Target, an HxlR-type helix-turn-helix domain-containing protein from Bowmanella: MKPCPLHQALNVIGDKWSLLLLRDLLQGPKRYSAFCEQEGIPTNILAARLKRLQEAGLLTKQPYQQQPVRYEYLLTAKGAALLPAIQKLAEWGMAYTDSSTPPEAFFSLTAAQVQKAQAS

Starting minibinder: NNGGEIMSLEELIAEMMRLVNQKIATRRKIKAETSGRERARLKAELAEIWDAIGEVYMSVLDHHSEAETREFMRRIAEHKRRQ

Co-folded model of the target and the binder:
Amino acid sequence: MKPCPLHQALNVIGDKWSLLLLRDLLQGPKRYSAFCEQEGIPTNILAARLKRLQEAGLLTKQPYQQQPVRYEYLLTAKGAALLPAIQKLAEWGMAYTDSSTPPEAFFSLTAAQVQKAQAS
Amino acid sequence: NNGGEIMSLEELIAEMMRLVNQKIATRRKIKAETSGRERARLKAELAEIWDAIGEVYMSVLDHHSEAETREFMRRIAEHKRRQ
Repeated sequence: MKPCPLHQALNVIGDKWSLLLLRDLLQGPKRYSAFCEQEGIPTNILAARLKRLQEAGLLTKQPYQQQPVRYEYLLTAKGAALLPAIQKLAEWGMAYTDSSTPPEAFFSLTAAQVQKAQAS
Repeated sequence: NNGGEIMSLEELIAEMMRLVNQKIATRRKIKAETSGRERARLKAELAEIWDAIGEVYMSVLDHHSEAETREFMRRIAEHKRRQ
């Protein structure tokens, strides 16, 4: 019996951290340290989640330094395609929870703009 | 050509313990520092320590078994509790 599409999406991104990490990448590549500053995520969980999101094809890594090699993380086109879902969840959170207000530009962001931000 | 070799589990544990100790020391310096310029320099140093920590975790996840990864995590958690 195959799970429904929502169930399958949740198998990939249905934990507390995945969508927050993907949200953090909407503005372009980030180093591991940048995630540590923003979310308070335990670092062993952060590494494991980044690896799993990479295996799912939602993000990839690229070197930003060679000696020693250091990587930064960025969204793939597949990962960027989750932008409308992230925006709709944030809208729901604003309407129904005691939450902060994201910048207005967040809600007008497009997938094309997100993909362009990954290139530089 | 040591940069291409996979570190043993024990080498990764030792490296993580060093990095955790450096992280704690650097955080204490930031907390005590009153100069904005020096605090910014220390925060940049802390970010480099975090990036190195990330690479150690990724190496364990990429190159070691689930059982080895659990042992790594157990040893590091114990080390942190002693600090």

All structures and binding outcomes described here were computed, not measured.

## Mutant 1

Binder glycine 54 was changed to glutamine and tyrosine 57 to phenylalanine. Gly54 had grazed target Tyr32, while Tyr57 had rested against target Thr43, Asn44 and Ala47. The mutant was a far poorer predicted binder than the starting design, which remained the incumbent.

Phe57 kept the same three partners. Gln54 met target Tyr32, Thr43 and Leu46 and hydrogen-bonded to the backbone of Thr43 and Ala47. Despite these added contacts, glutamine may have crowded a close approach, or the lost hydroxyl may have mattered.

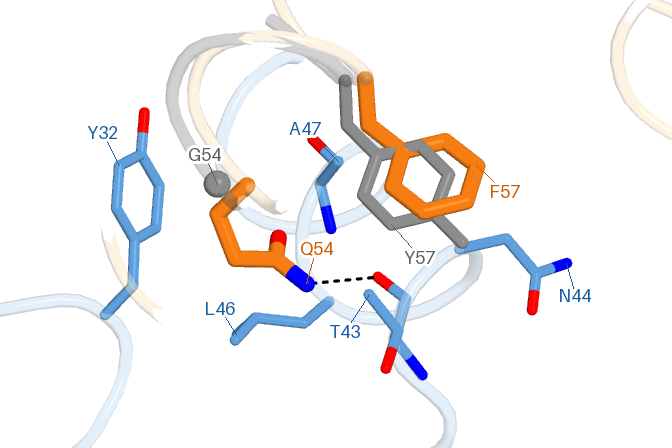
Tyrosine 57 to phenylalanine and glycine 54 to glutamine near target Tyr32, Thr43 and Ala47, with old side chains gray, new ones orange and target residues blue. Here and below, any dashes link polar atoms that lie close in one sampled model; the discussion ignores those that don't recur across predictions.

## Mutant 2

Binder arginine 27 went to lysine and leucine 61 to phenylalanine. Arg27 had no stable target partner; Leu61 had lain against target Ala47, Ala48 and Lys51. The modelled interaction got stronger, and both changes were carried forward.

Phe61 covered the same patch, Lys27 stayed off the target, and binder Trp50 traded target Thr43 for Glu37. The ring plausibly filled the space over the two small alanines better, though neither change was tested alone.

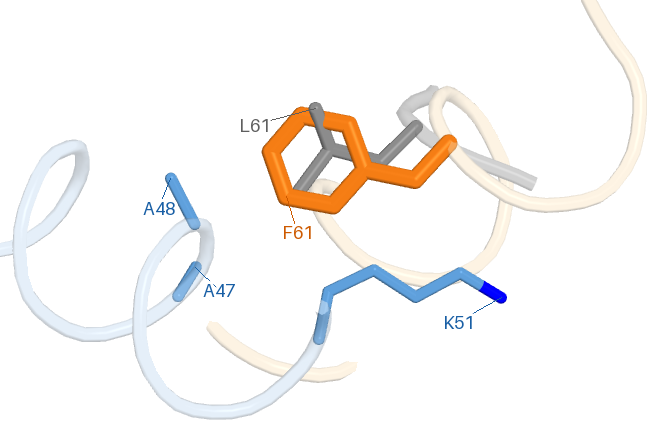
Leucine 61 to phenylalanine beside target Ala47, Ala48 and Lys51.

## Mutant 3

Binder lysine 80, which brushed target Thr43 from the third helix, was changed to alanine. This mutant underperformed the incumbent in silico. Ala80 made no lasting contact, and binder Asp62 lost its salt bridge to target Lys61, so the cost may have come indirectly from a shifted pose.

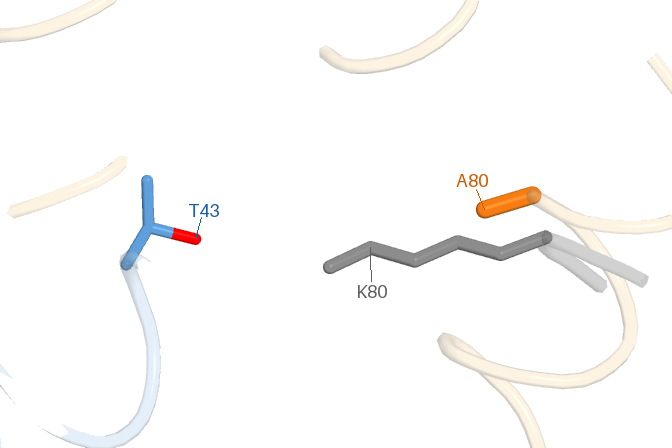
Lysine 80 to alanine near target Thr43.

## Mutant 4

The binder changes were tyrosine 57 to methionine and methionine 73 to arginine. Both old residues had touched target Asn44, and Tyr57 also Thr43 and Ala47. The pair was predicted to impair binding. Met57 retained only Ala47, and Arg73 hardly reached Asn44, suggesting that thinner packing over this target helix was responsible.

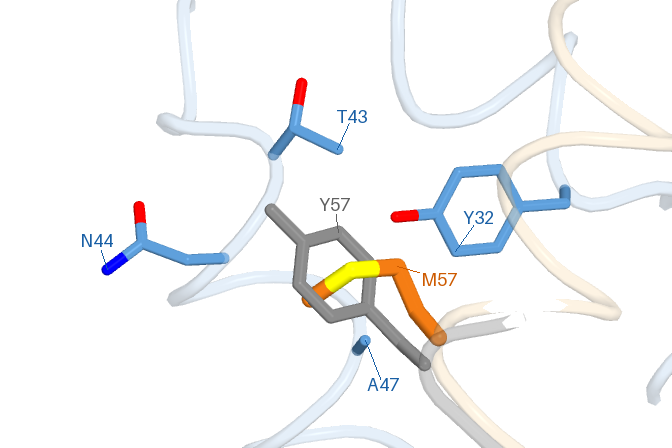
Tyrosine 57 to methionine beside target Thr43, Asn44 and Ala47.

## Mutant 5

Binder aspartate 51 was changed to lysine and aspartate 62 to serine. Asp51 had hydrogen-bonded to target Ser33 and Tyr64; Asp62 had formed salt bridges with target Lys51 and Lys61. Predicted binding was far poorer, and the mutant could not be placed reliably. Removing two acids and adding a base probably suited this lysine- and arginine-bearing surface badly.

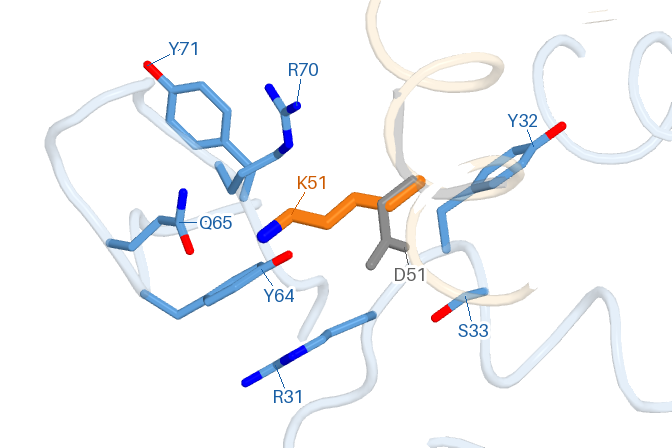
Aspartate 51 to lysine, overlaid on the incumbent's pose, near target Ser33, Tyr64 and Arg70.

## Mutant 6

Binder aspartate 62, the partner of target Lys51 and Lys61, went to glutamate. The modelled interaction weakened. Glu62 kept the salt bridge to Lys61 but only lay against Lys51. With charge unchanged, the extra methylene likely put the carboxylate out of position for that lysine.

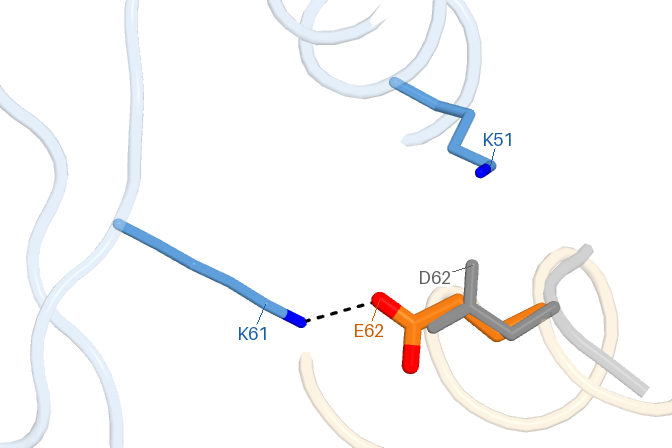
Aspartate 62 to glutamate with target Lys51 and Lys61.

## Mutant 7

Binder tryptophan 50, which covered target Tyr32, Ser33, Cys36 and Glu37, was changed to glutamine. Predicted binding was essentially unchanged, and the incumbent stayed. Gln50 touched only Ser33 and Cys36, so the indole's wider reach appeared dispensable.

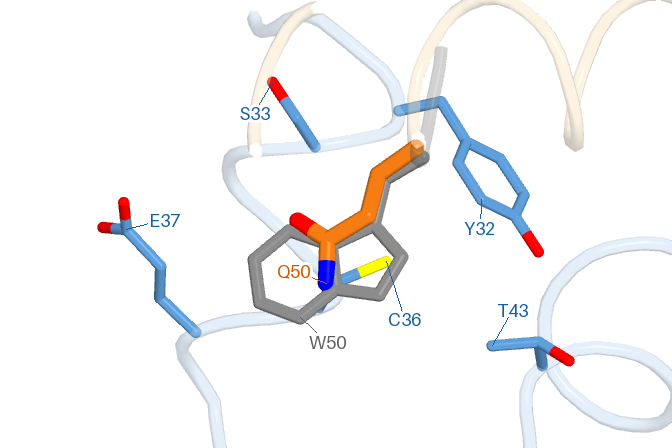
Tryptophan 50 to glutamine near target Tyr32, Ser33, Cys36 and Glu37.

## Mutant 8

Binder methionine 58, nestled against target Ala47, Lys51 and Tyr73, went to leucine. The result was a poorer predicted binder. Leu58 only skimmed those residues, and new salt bridges from binder Glu48 and Asp51 to target Arg31 did not compensate. A shorter, branched side chain probably fitted less well than flexible methionine.

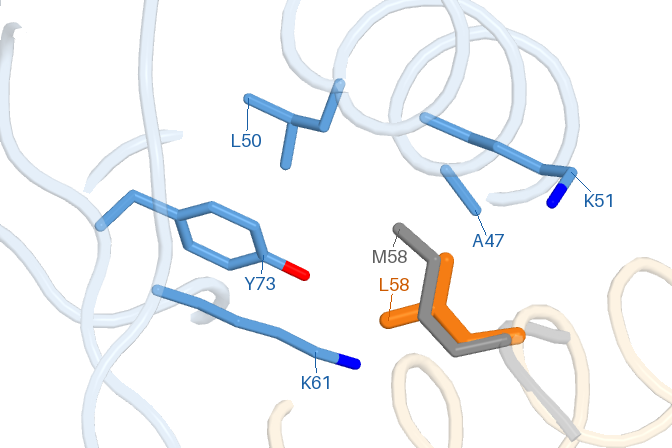
Methionine 58 to leucine near target Ala47, Lys51 and Tyr73.

## Mutant 9

Binder aspartate 51 was changed to threonine and lysine 80 to arginine. Asp51 had hydrogen-bonded to target Ser33 and Tyr64, whereas Lys80 had just reached target Thr43. The mutant underperformed severely in silico and yielded no dependable pose. Losing the carboxylate seemed the likelier cause, although the changes were not separated.

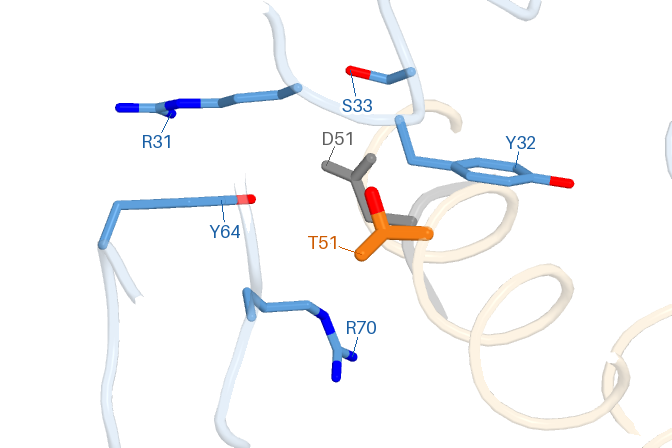
Aspartate 51 to threonine near target Ser33, Tyr64 and Arg70.

## Mutant 10

Binder aspartate 51, hydrogen-bonded to target Tyr64 and to the backbone and side chain of Ser33, went to glutamate. This change was predicted to improve binding and entered the incumbent.

Glu51 gave up Tyr64, kept both bonds to Ser33 and lay against target Arg70. Binder Glu48 gained a salt bridge to that arginine, and binder Tyr57 a hydrogen bond to target Thr43, while the bridge to target Lys61 disappeared. The longer acid apparently held Ser33 while letting the helix settle more favorably.

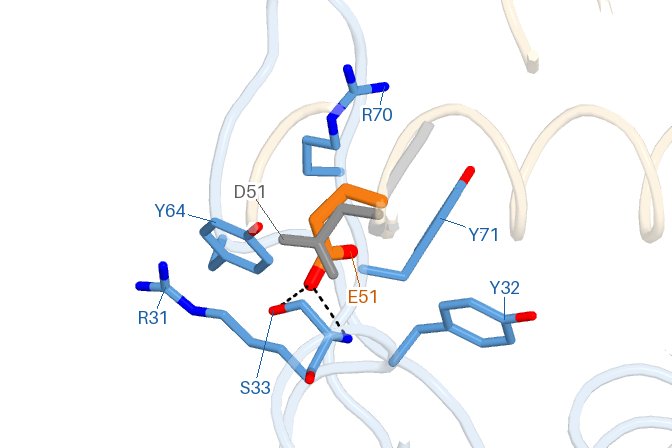
Aspartate 51 to glutamate beside target Ser33, Tyr64 and Arg70.

## Mutant 11

Binder histidine 79, in the third helix without a stable target partner, was changed to phenylalanine. The modelled interaction held level, and the change was dropped. Phe79 also stayed clear of the target, presumably explaining the lack of effect.

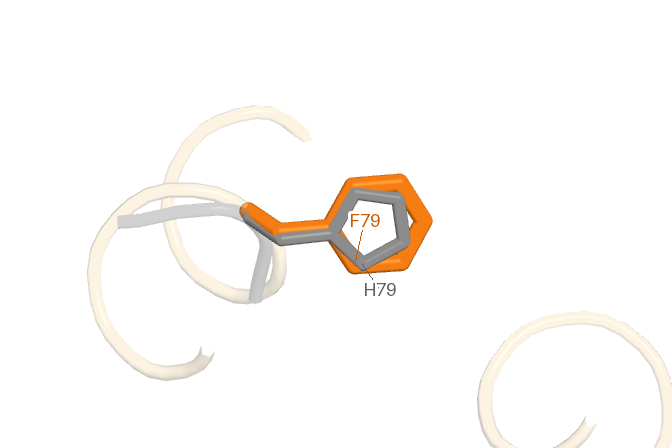
Histidine 79 to phenylalanine, with no target residue near enough to draw.

## Mutant 12

Binder glutamate 51, which engaged target Ser33 and Arg70, went to histidine. The modelled interaction became much weaker. Yet His51 touched target Arg31, Ser33 and Arg70 and hydrogen-bonded to Ser33 and Tyr64. This suggested that hydrogen bonding alone was insufficient: a carboxylate could both bond to the Ser33 backbone and complement the nearby arginines.

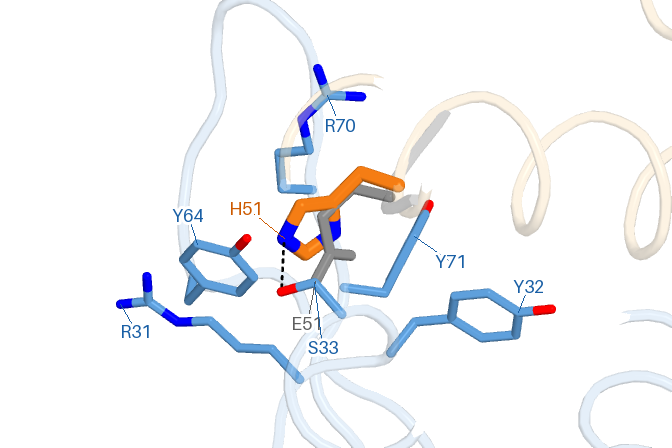
Glutamate 51 to histidine among target Arg31, Ser33, Tyr64 and Arg70.

## Mutant 13

Binder glutamate 5, in a loop, was changed to lysine, and lysine 23, in the first helix, to glutamate. Neither had touched the target consistently. The mutant outperformed the incumbent in silico and replaced it. Lys5 remained unengaged and Glu23 merely grazed target Thr43, so the contacts did not explain the gain.

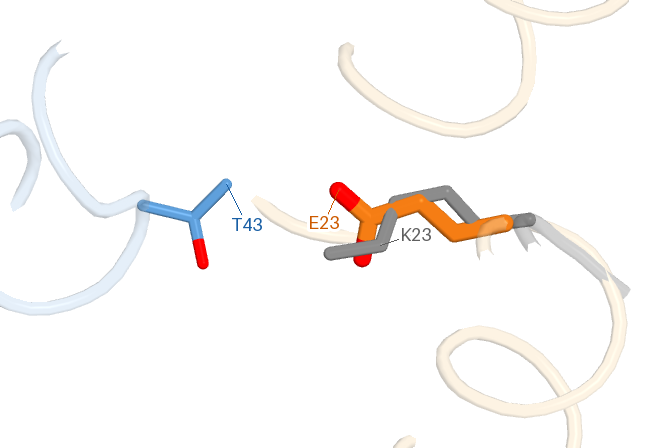
Lysine 23 to glutamate near target Thr43.

## Mutant 14

Binder glutamate 48 went to arginine and methionine 58 to tryptophan. In the incumbent, Glu48 lightly touched target Arg70 and Met58 sat on target Ala47. Together the changes were predicted to impair binding.

Arg48 found no steady partner. Trp58 reached target Leu50, Lys51, Gln54 and Lys61 and hydrogen-bonded to Tyr73, but binder Asp62 lost its bridge to target Lys51, and binder Phe61 left target Ala48. The indole may have displaced its neighbors, and Arg48 may have repelled Arg70.

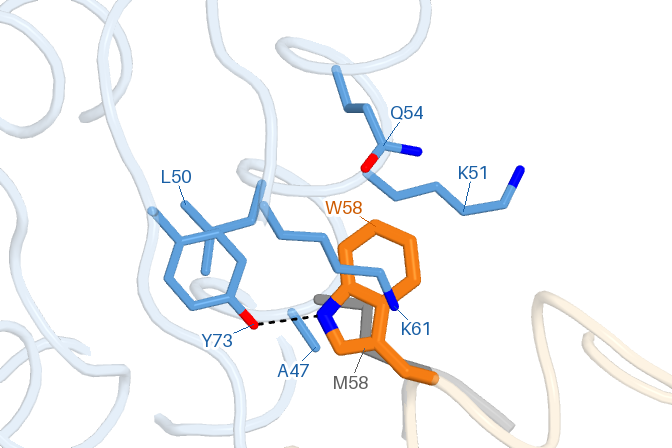
Methionine 58 to tryptophan among target Leu50, Lys51, Gln54, Lys61 and Tyr73.

## Mutant 15

Binder tyrosine 57, which covered target Thr43, Asn44 and Ala47 and hydrogen-bonded to Thr43, was changed to arginine. This gave a much poorer predicted binder. Arg57 touched the same residues without the hydrogen bond, and binder Met73 lost target Asn44. The site seemed to prefer a neutral ring bearing a hydroxyl.

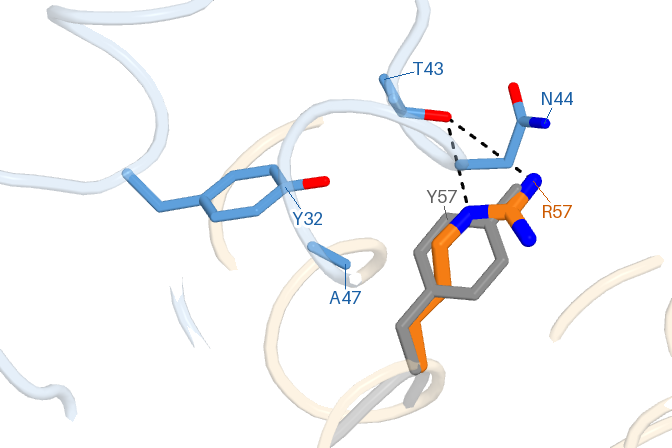
Tyrosine 57 to arginine beside target Thr43, Asn44 and Ala47.

## Mutant 16

Binder glutamate 48, which brushed target Arg70, went to phenylalanine, and aspartate 62, paired with target Lys51, to asparagine. In silico, the mutant underperformed. Phe48 still only grazed Arg70, while Asn62 had no lasting contact. The missing salt bridge was a plausible cause, though not an isolated one.

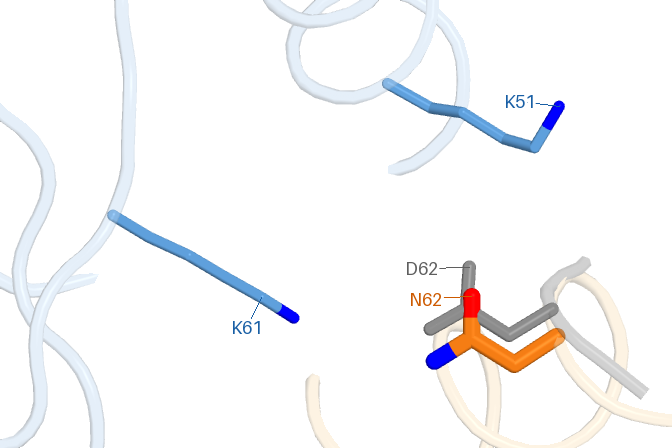
Aspartate 62 to asparagine near target Lys51 and Lys61.

## Mutant 17

Binder glutamate 55 and lysine 80 were each changed to alanine. Glu55 had leaned on target Tyr71, and Lys80 had skimmed target Thr43. Predicted binding stayed about the same, and neither change was kept.

Ala55 lightly touched target Val69 and Arg70, and Ala80 had no partner. Contacts shifted elsewhere, with binder Glu51 reaching target Tyr64 and binder Met58 moving from target Ala47 to Tyr71. Such rearrangement may have offset the cost that Ala80 had shown alone.

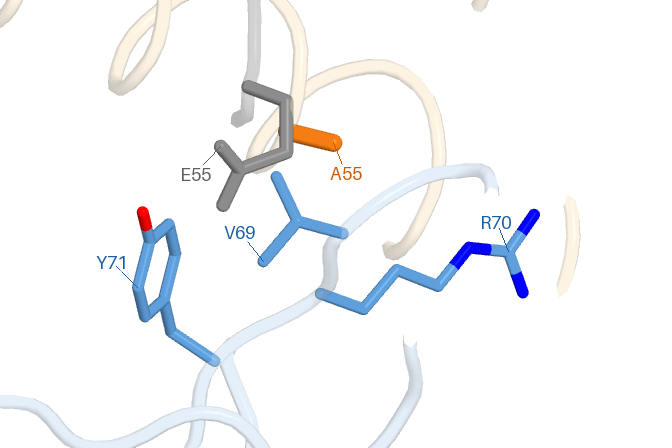
Glutamate 55 to alanine near target Val69, Arg70 and Tyr71.

## What the predictions favored

The best design was mutant 13, a far better predicted binder than the start. It carried glutamate 5 to lysine, lysine 23 to glutamate, arginine 27 to lysine, aspartate 51 to glutamate and leucine 61 to phenylalanine.

Final sequence: NNGGKIMSLEELIAEMMRLVNQEIATKRKIKAETSGRERARLKAELAEIWEAIGEVYMSVFDHHSEAETREFMRRIAEHKRRQ

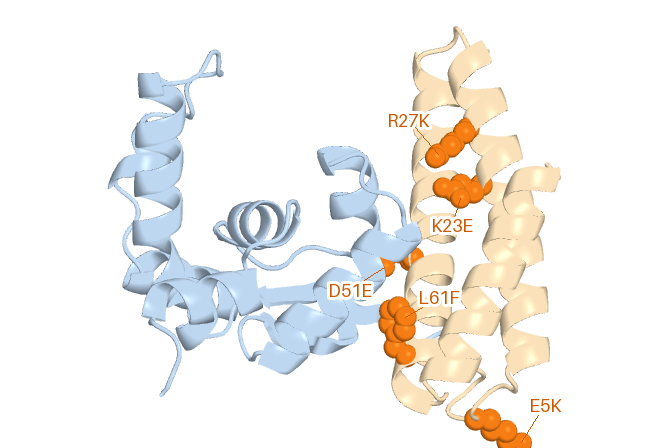
The final complex, with the target pale blue, the binder pale orange and side chains differing from the start as orange spheres.

The binder's second helix carried most of a confidently modelled interface. The predictions favored two acids of particular lengths: glutamate at binder position 51, facing target Ser33 and Arg70, and aspartate at 62, facing target Lys51. Between them, the target helix spanning Thr43 to Lys51 was best served by binder tyrosine at 57, flexible methionine at 58 and probably phenylalanine at 61, with Met73 adding contact from the third helix.

Binder position 50 tolerated glutamine, and 79 phenylalanine. The predictions disfavored mutants that removed either acid, replaced Tyr57, put leucine or tryptophan at 58, or enlarged Gly54, though several of these changes were seen only in pairs. Added contacts did not ensure stronger predicted binding; matching charge and side-chain shape appeared to matter more.